# Shaping a nanobody against a SnoaL-like polyketide cyclase

The target is a SnoaL-like polyketide cyclase from Chitinophaga: MTTQEKNKIIVRKFNEEFLMNGDLEVFETVVDKDFINYNFPASEDTRTITRDFIYTLHKAITNRKLTIIDMLTEGDKVVTFKTIEGTLSAPFMNATVIGSKITLKIIDIVQLRDEKYIGHWSVREVII

The starting nanobody, numbered sequentially rather than by an antibody scheme, is: EVQLVESGGGLVQAGGSLRLSCVASGITIDKSILAWYRQPPGNERDWVATIAGDEAYYADSVKGRFTVSRDNAKNTLYLQMNSLEPEDTATYYCWDENRVIWGQGTLVTVSS

Here is the predicted structure of the unmutated complex.
Amino acid sequence: MTTQEKNKIIVRKFNEEFLMNGDLEVFETVVDKDFINYNFPASEDTRTITRDFIYTLHKAITNRKLTIIDMLTEGDKVVTFKTIEGTLSAPFMNATVIGSKITLKIIDIVQLRDEKYIGHWSVREVII
Amino acid sequence: EVQLVESGGGLVQAGGSLRLSCVASGITIDKSILAWYRQPPGNERDWVATIAGDEAYYADSVKGRFTVSRDNAKNTLYLQMNSLEPEDTATYYCWDENRVIWGQGTLVTVSS
């Protein structure tokens, strides 16, 4: 099994077990202590910010369903194109109609080293 | 550096009122999406209220009893809590969605 094939398996596990189900053991195991989420200022503890952002996503969007549309690799990076659908249970980004259906359309890039996340970039679109 | 600091918690009897404050430093709150969450003893944090621009949003359990507001000149978020019930007992946290930052919390205990 190639490193790129292993990295795809790790990213799928992270999406299914932590992103969707909030398994903190998976977060602590997969996300390196030196991890940087480049969506946030470099002066911040972006590892903790990533954990806390997902926590509030879980509170805001309930009955979640993940669809991985595609997953690509280049070098040490995995690119994932995915949607998360659910019910809006608290305001999130610019979605405010509680009880409505919400879809997050996401493309992210994860950089891995030694089977751990060391970097992350994403773009997200909220579809109401 | 960047901090949110809650205050105003304490012990209050059922039917009473309390006003919580959340003072921001190192950031300006005037364009932030700000929220209150609460964590009852032994439970997870639950959403309470959000203010975005001039619009306020509330969880069903607090509608009509709680009011969220902000004072941009004081860089402060408020939660006015009226008609308090024992079920409102929790640690209350303020949250800045734009910066993804929590305050450290203030404890509210409502006795029957």

All structures and outcomes here are computed rather than measured, so every statement about binding is a prediction.

## Side chains of CDR2 and CDR3

Problem: What does Thr50Lys, which puts a long, positive side chain in the binder's CDR2, do to the starting design?

Solution: Predicted affinity decreases sharply. Thr50 rests against Pro91 in a target loop, whereas the mutant cannot be placed reliably on the target. Lysine may be too long for this spot, and the starting sequence remains the working design.

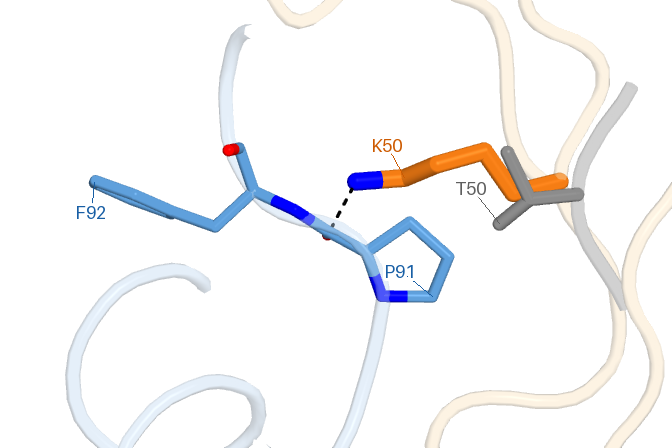
Thr50Lys is shown near target Pro91 and Phe92, with the old side chain gray, the new one orange and target residues blue. Here and below, any dashes link polar atoms that lie close in one sampled model; the discussion ignores those that don't recur across predictions.

Problem: How does the binder fare with Tyr57Trp+Glu97Arg, a larger ring in CDR2 and a reversed charge in CDR3?

Solution: It comes out far behind in the prediction. Tyr57 lies against target Pro91 and Thr96, and Glu97 hydrogen-bonds to the backbone of target Met93. The mutant has no dependable pose, and either replacement could be responsible.

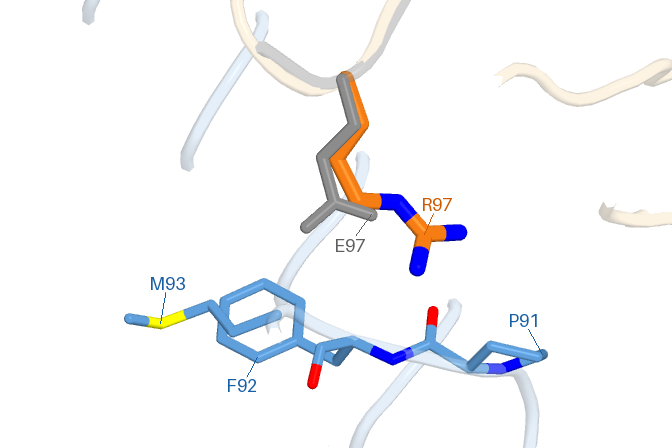
Glu97Arg is overlaid on the earlier pose, near target Pro91, Phe92 and Met93.

Problem: What follows when Trp95Phe makes an aromatic side chain in CDR3 smaller?

Solution: The modelled interface improves, and this mutant becomes the working design. Trp95 touches Asp52 and Thr56 on a target helix, while Phe95 keeps only Thr56. In the framework, binder Asp46 gains a salt bridge to target Lys59 as binder Arg45 loses its backbone hydrogen bond to that lysine. The smaller ring may let the binder settle more comfortably against the helix.

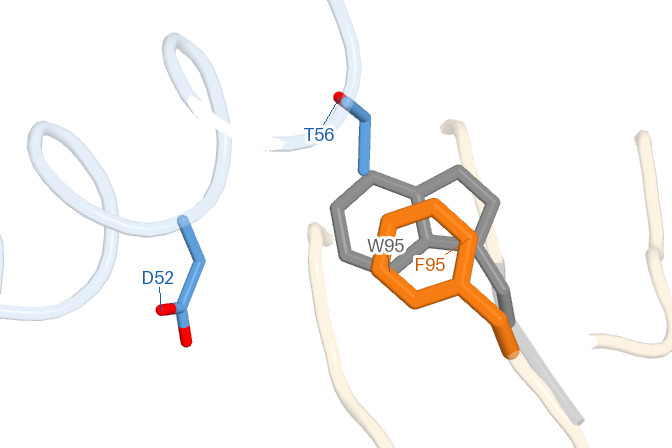
Trp95Phe appears beside target Asp52 and Thr56.

Problem: How does a short, negative side chain in CDR2, from Thr50Asp, compare with threonine?

Solution: Predicted affinity decreases, so threonine stays. Asp50 keeps the contact with target Pro91 and adds a salt bridge to target Lys59, while binder Ile33 and Tyr37 gain contacts too. However, binder Glu44 loses its own bridge to that lysine, and binder Arg45 lets go of target Tyr55. The new ion pair seems to come at the framework's expense.

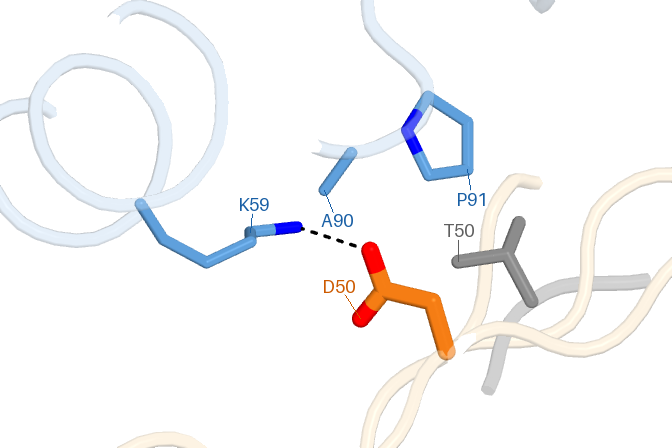
Thr50Asp is drawn with target Lys59, Ala90 and Pro91.

Problem: What if Glu97Met exchanges the CDR3 acid for an uncharged chain of similar length?

Solution: The modelled interface deteriorates badly. In this working design Glu97 only grazes target Pro91, yet the mutant finds no convincing position. That faint contact does not explain so large a loss.

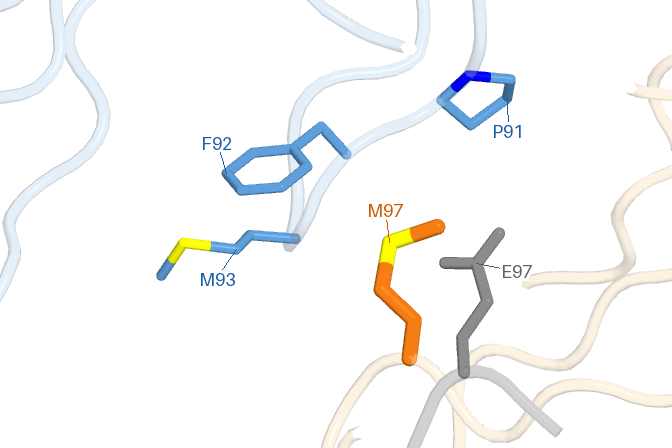
Glu97Met is seen near target Pro91, Phe92 and Met93.

Problem: Where does Tyr57Leu, trading a CDR2 ring for a branched hydrocarbon, leave the binder?

Solution: It ends up far behind in the prediction. Tyrosine spans target Pro91 and Thr96, but with leucine no trustworthy complex emerges. Aromatic faces often stack well on proline, which may be what leucine cannot reproduce.

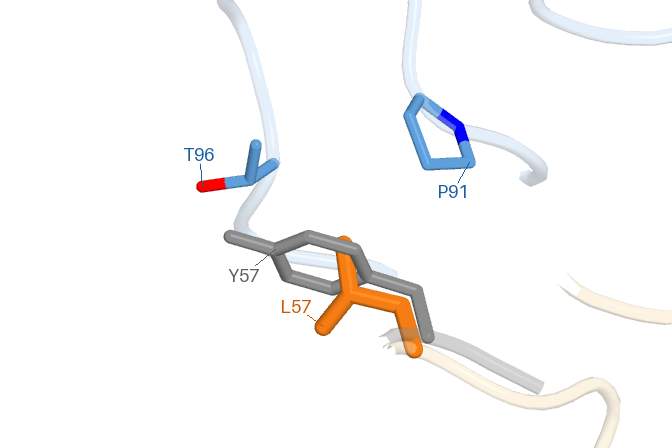
Tyr57Leu is shown with target Pro91 and Thr96.

Problem: Phe95His keeps a ring in CDR3 but makes it polar. What is the effect?

Solution: Predicted affinity decreases steeply. Phe95 leans on target Thr56, while the mutant's placement is uncertain. Burying histidine's nitrogens without suitable hydrogen-bond partners is a plausible cost.

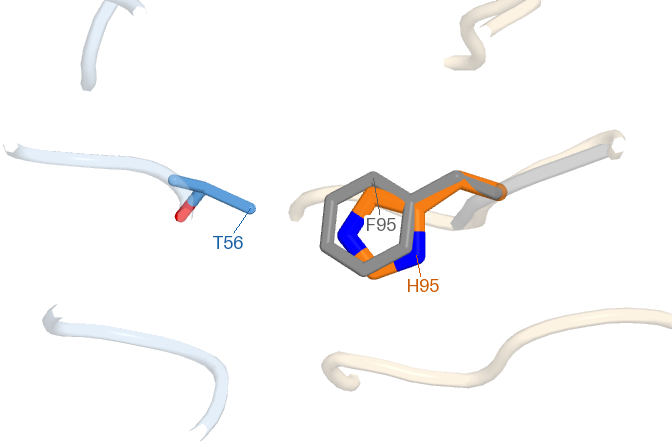
Phe95His is superimposed on the earlier pose beside target Thr56.

Problem: Thr50Asn keeps this CDR2 position neutral and polar. How does the mutant compare?

Solution: It comes out far behind in the prediction. Threonine's contact with target Pro91 gives way to an unresolved pose. Like lysine and aspartate, asparagine lacks threonine's compact, methyl-bearing branch, so shape may matter more than polarity alone.

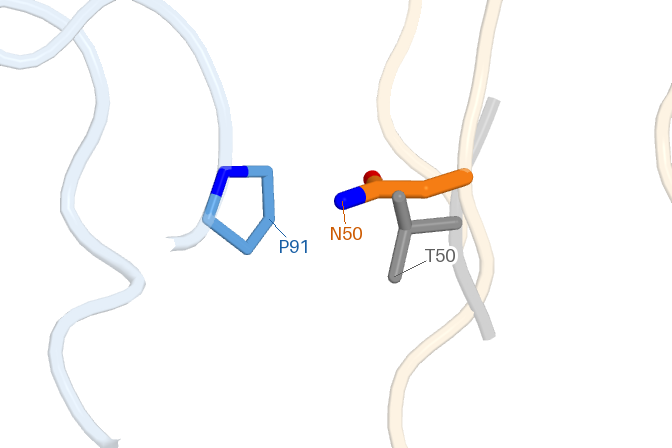
Thr50Asn appears next to target Pro91.

Problem: What does an aromatic ring in CDR3, introduced by Glu97Phe, bring?

Solution: It brings a large decrease in predicted affinity. Glutamate merely brushes target Pro91, and phenylalanine yields no reliable arrangement. A rigid ring might be hard to accommodate, though the contacts do not establish this.

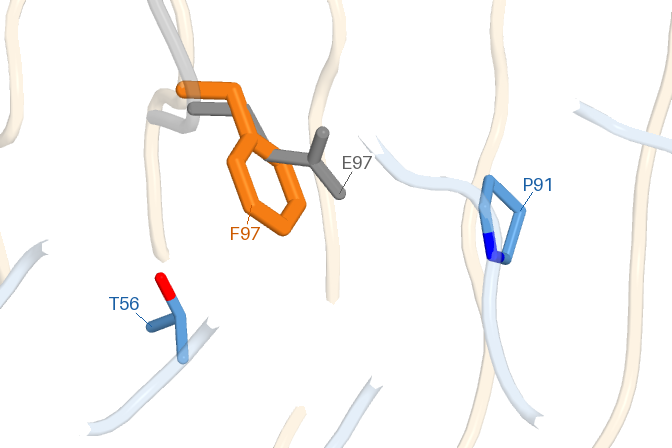
Glu97Phe is laid over the earlier pose, with target Thr56 and Pro91.

## CDR1 and the neighbouring loops

Problem: What happens with Ile33Val+Thr50Ile, which trims a CDR1 side chain and makes a CDR2 one more hydrophobic?

Solution: The modelled interface deteriorates severely. Ile33 has no consistent target partner, Thr50 meets target Pro91, and the mutant cannot be positioned with confidence. Earlier results cast suspicion on position 50, but the two effects are not separated.

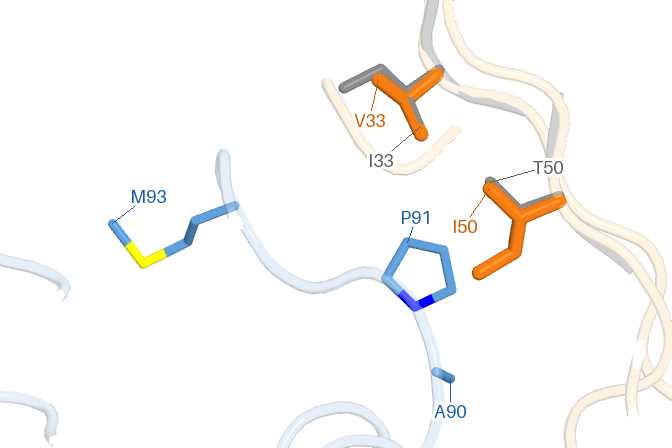
Ile33Val+Thr50Ile is overlaid on the earlier pose near target Ala90, Pro91 and Met93.

Problem: Phe95Leu removes the CDR3 ring while keeping a hydrophobic side chain. Which way does the prediction move?

Solution: Predicted affinity decreases. Leucine scarcely reaches target Thr56, binder Trp102 loses that residue too, and the salt bridge from binder Asp46 to target Lys59 disappears. New contacts, including binder Trp47 against target Ile98, apparently do not compensate. Among the residues tried here, phenylalanine seems to balance size and hydrophobicity best.

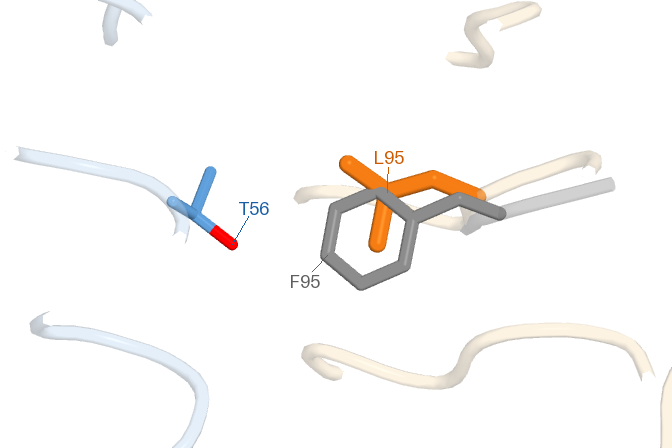
Phe95Leu is drawn beside target Thr56.

Problem: How does Glu97Tyr fare, giving CDR3 a ring that can also form hydrogen bonds?

Solution: This mutant falls far behind in the prediction. In place of glutamate's light touch on target Pro91, there is no credible bound pose. The hydroxyl appears not to remedy whatever disfavors phenylalanine here.

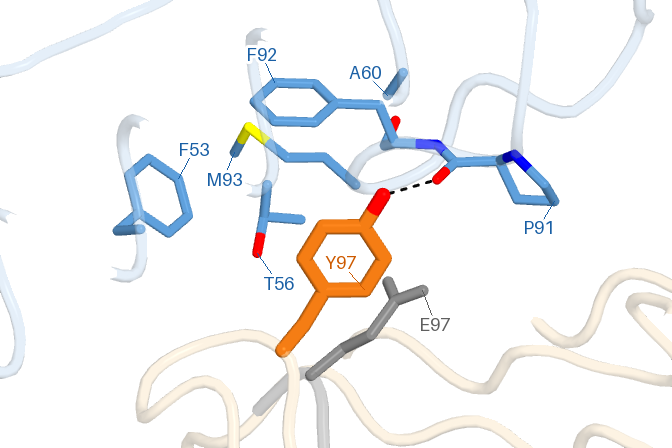
Glu97Tyr is shown among target residues including Phe53, Thr56, Pro91 and Met93.

Problem: What comes of Ile33Gln, which puts a longer, polar side chain in CDR1?

Solution: Predicted affinity increases, and Gln33 joins Phe95 in the working design. Where isoleucine makes no lasting contact, glutamine skims target Pro91, Phe92 and Met93. In this model, binder Tyr57 hydrogen-bonds to target Thr96, and binder Glu97 again bonds to the backbone of target Met93. An amide may suit the loop's exposed backbone, although its own contacts are too light to settle the reason.

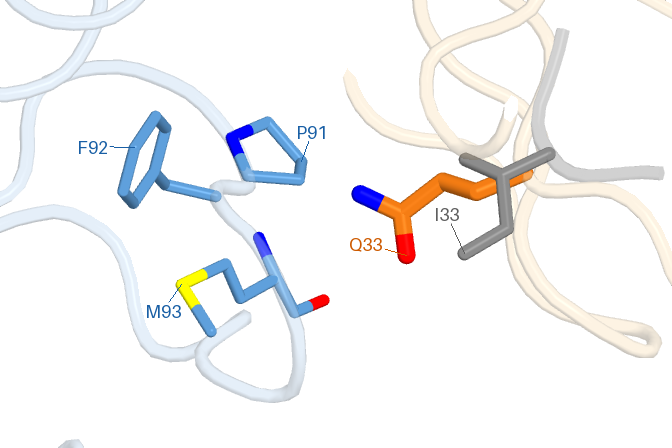
Ile33Gln appears alongside target Pro91, Phe92 and Met93.

## Across CDR3 and CDR2

Problem: Tyr57Asn+Val100Tyr takes a ring out of CDR2 and adds one to CDR3. What is the result?

Solution: The modelled interface deteriorates greatly. Tyr57 offers packing and a hydrogen bond to the target loop, while Val100 nestles among target Phe40, Ile49, Asp52 and Phe53. The mutant has no well-defined placement. Lost loop contacts, crowding around position 100, or both could account for it.

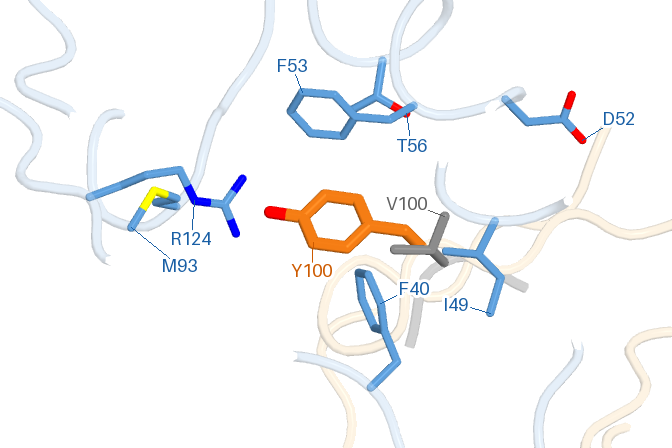
Val100Tyr is seen with target residues including Phe40, Ile49, Asp52 and Phe53.

Problem: What if Glu97Ala cuts the CDR3 acid back to a methyl group?

Solution: Predicted affinity decreases by a wide margin. Alanine's side chain cannot make glutamate's hydrogen bond to the backbone of target Met93, and no reliable complex results. Bulk alone is therefore unlikely to explain the losses at this position.

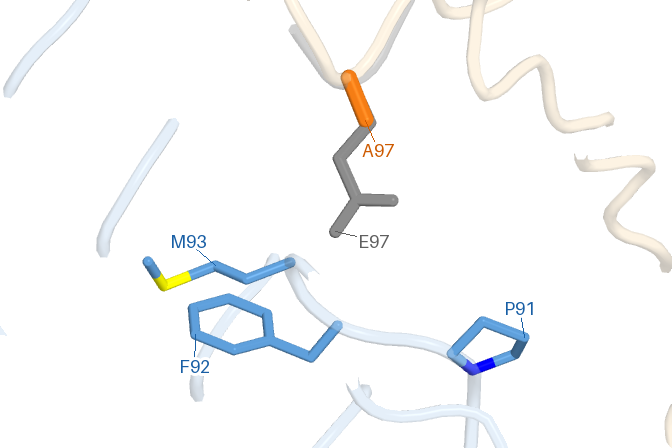
Glu97Ala is superimposed on the earlier pose by target Pro91, Phe92 and Met93.

Problem: With Gln33 now in the binder, how does Glu97Phe perform?

Solution: Again it comes out far behind in the prediction. The ring cannot replace the hydrogen bond to target Met93, and the binder's position becomes uncertain. The CDR1 change does not seem to make phenylalanine acceptable.

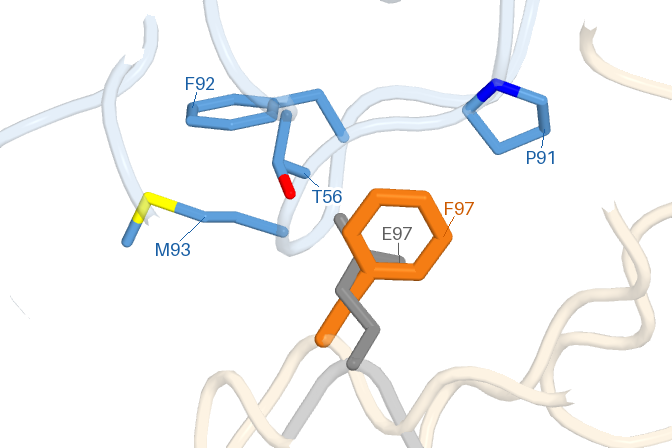
Glu97Phe is drawn with target Thr56, Pro91, Phe92 and Met93.

Problem: And what does Glu97Tyr do in the same working design?

Solution: The modelled interface deteriorates just as it does without Gln33, by a large margin. Glutamate's link to the target Met93 backbone is removed, with no dependable pose to follow. Tyrosine's hydroxyl sits at the end of a rigid ring and may be poorly placed to substitute.

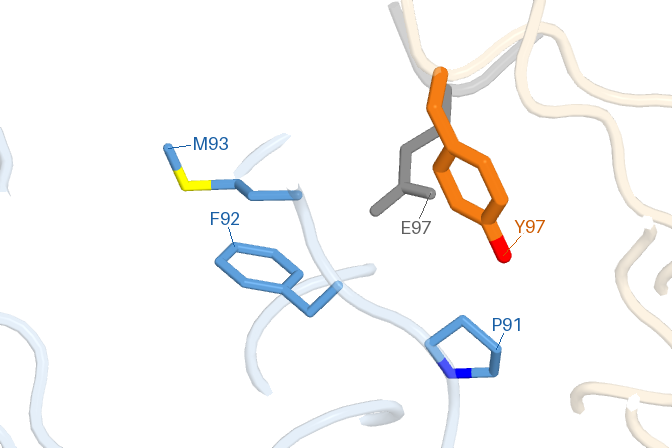
Glu97Tyr is laid over the earlier pose near target Pro91, Phe92 and Met93.

Problem: How does the binder respond to Ala52Leu+Glu97Ala, enlarging a CDR2 side chain while shortening one in CDR3?

Solution: Predicted affinity increases greatly, and both replacements enter the working design. Binder Ala52 has no regular partner, but Leu52 reaches target Asn94. Ala97 gives up the hydrogen bond to target Met93 and makes no persistent contact.

Because Glu97Ala alone does so poorly in the same background, the turnaround points to Leu52. It may provide another hold on the same target loop, making the glutamate dispensable. Leucine is not tested alone, so whether Ala97 helps in its presence or is merely tolerated remains open.

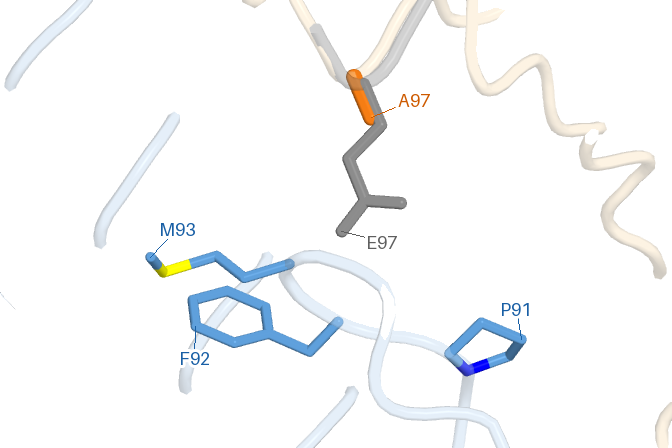
Glu97Ala is shown beside target Pro91, Phe92 and Met93.

Problem: What is the effect of Asn98Leu, swapping a CDR3 amide for a hydrophobic group of similar size?

Solution: The mutant lands far behind in the prediction and is not kept. Asn98 lightly touches target Phe40, whereas Leu98 finds no stable partner and the binder shifts on the target. Asparagine may support the shape of CDR3, but its contact alone does not explain the loss.

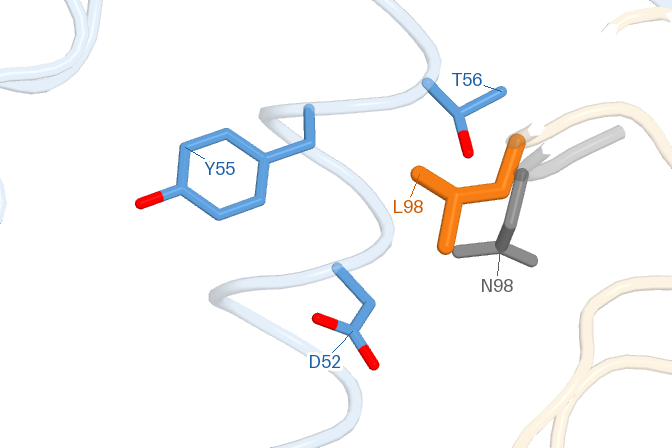
Asn98Leu is shown with the old binder overlaid on the new pose, near target Asp52, Tyr55 and Thr56.

## The interface as a whole

The best design carries Ile33Gln+Ala52Leu+Trp95Phe+Glu97Ala. It comes out far ahead of the start in the prediction, with a confidently modelled interface.

Its sequence is: EVQLVESGGGLVQAGGSLRLSCVASGITIDKSQLAWYRQPPGNERDWVATILGDEAYYADSVKGRFTVSRDNAKNTLYLQMNSLEPEDTATYYCFDANRVIWGQGTLVTVSS

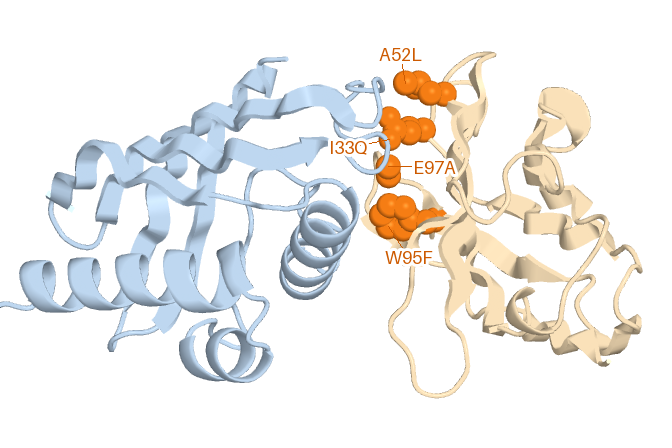
The whole final complex has the target in pale blue and the binder in pale orange, with side chains that differ from the start as orange spheres.

Along the target loop from Ala90 to Thr96, the predictions favor close packing. Binder Trp47, Thr50 and Tyr57 gather around target Pro91, suggesting a need for aromatic faces flanking a small, branched residue. They also favor leucine at binder position 52, reaching target Asn94, and polar glutamine at binder position 33.

On the target's helical surface, the predictions favor a medium-sized, nonpolar ring at binder position 95 against target Thr56. The compact binder Val100 is retained beside target Phe40, Ile49, Asp52 and Phe53. The framework contributes too, although its contacts are not tested directly: binder Tyr37 and the acidic Glu44 and Asp46 surround target Lys59, binder Arg45 holds target Tyr55, and binder Trp102 hydrogen-bonds to target Asp52.

In the binder, the predictions argue against replacing Thr50, removing the ring at position 57, or putting histidine or leucine at 95 or leucine at 98. They favor keeping glutamate at 97 unless Leu52 accompanies its change to alanine, and they discourage gaining a new salt bridge at the cost of existing framework contacts.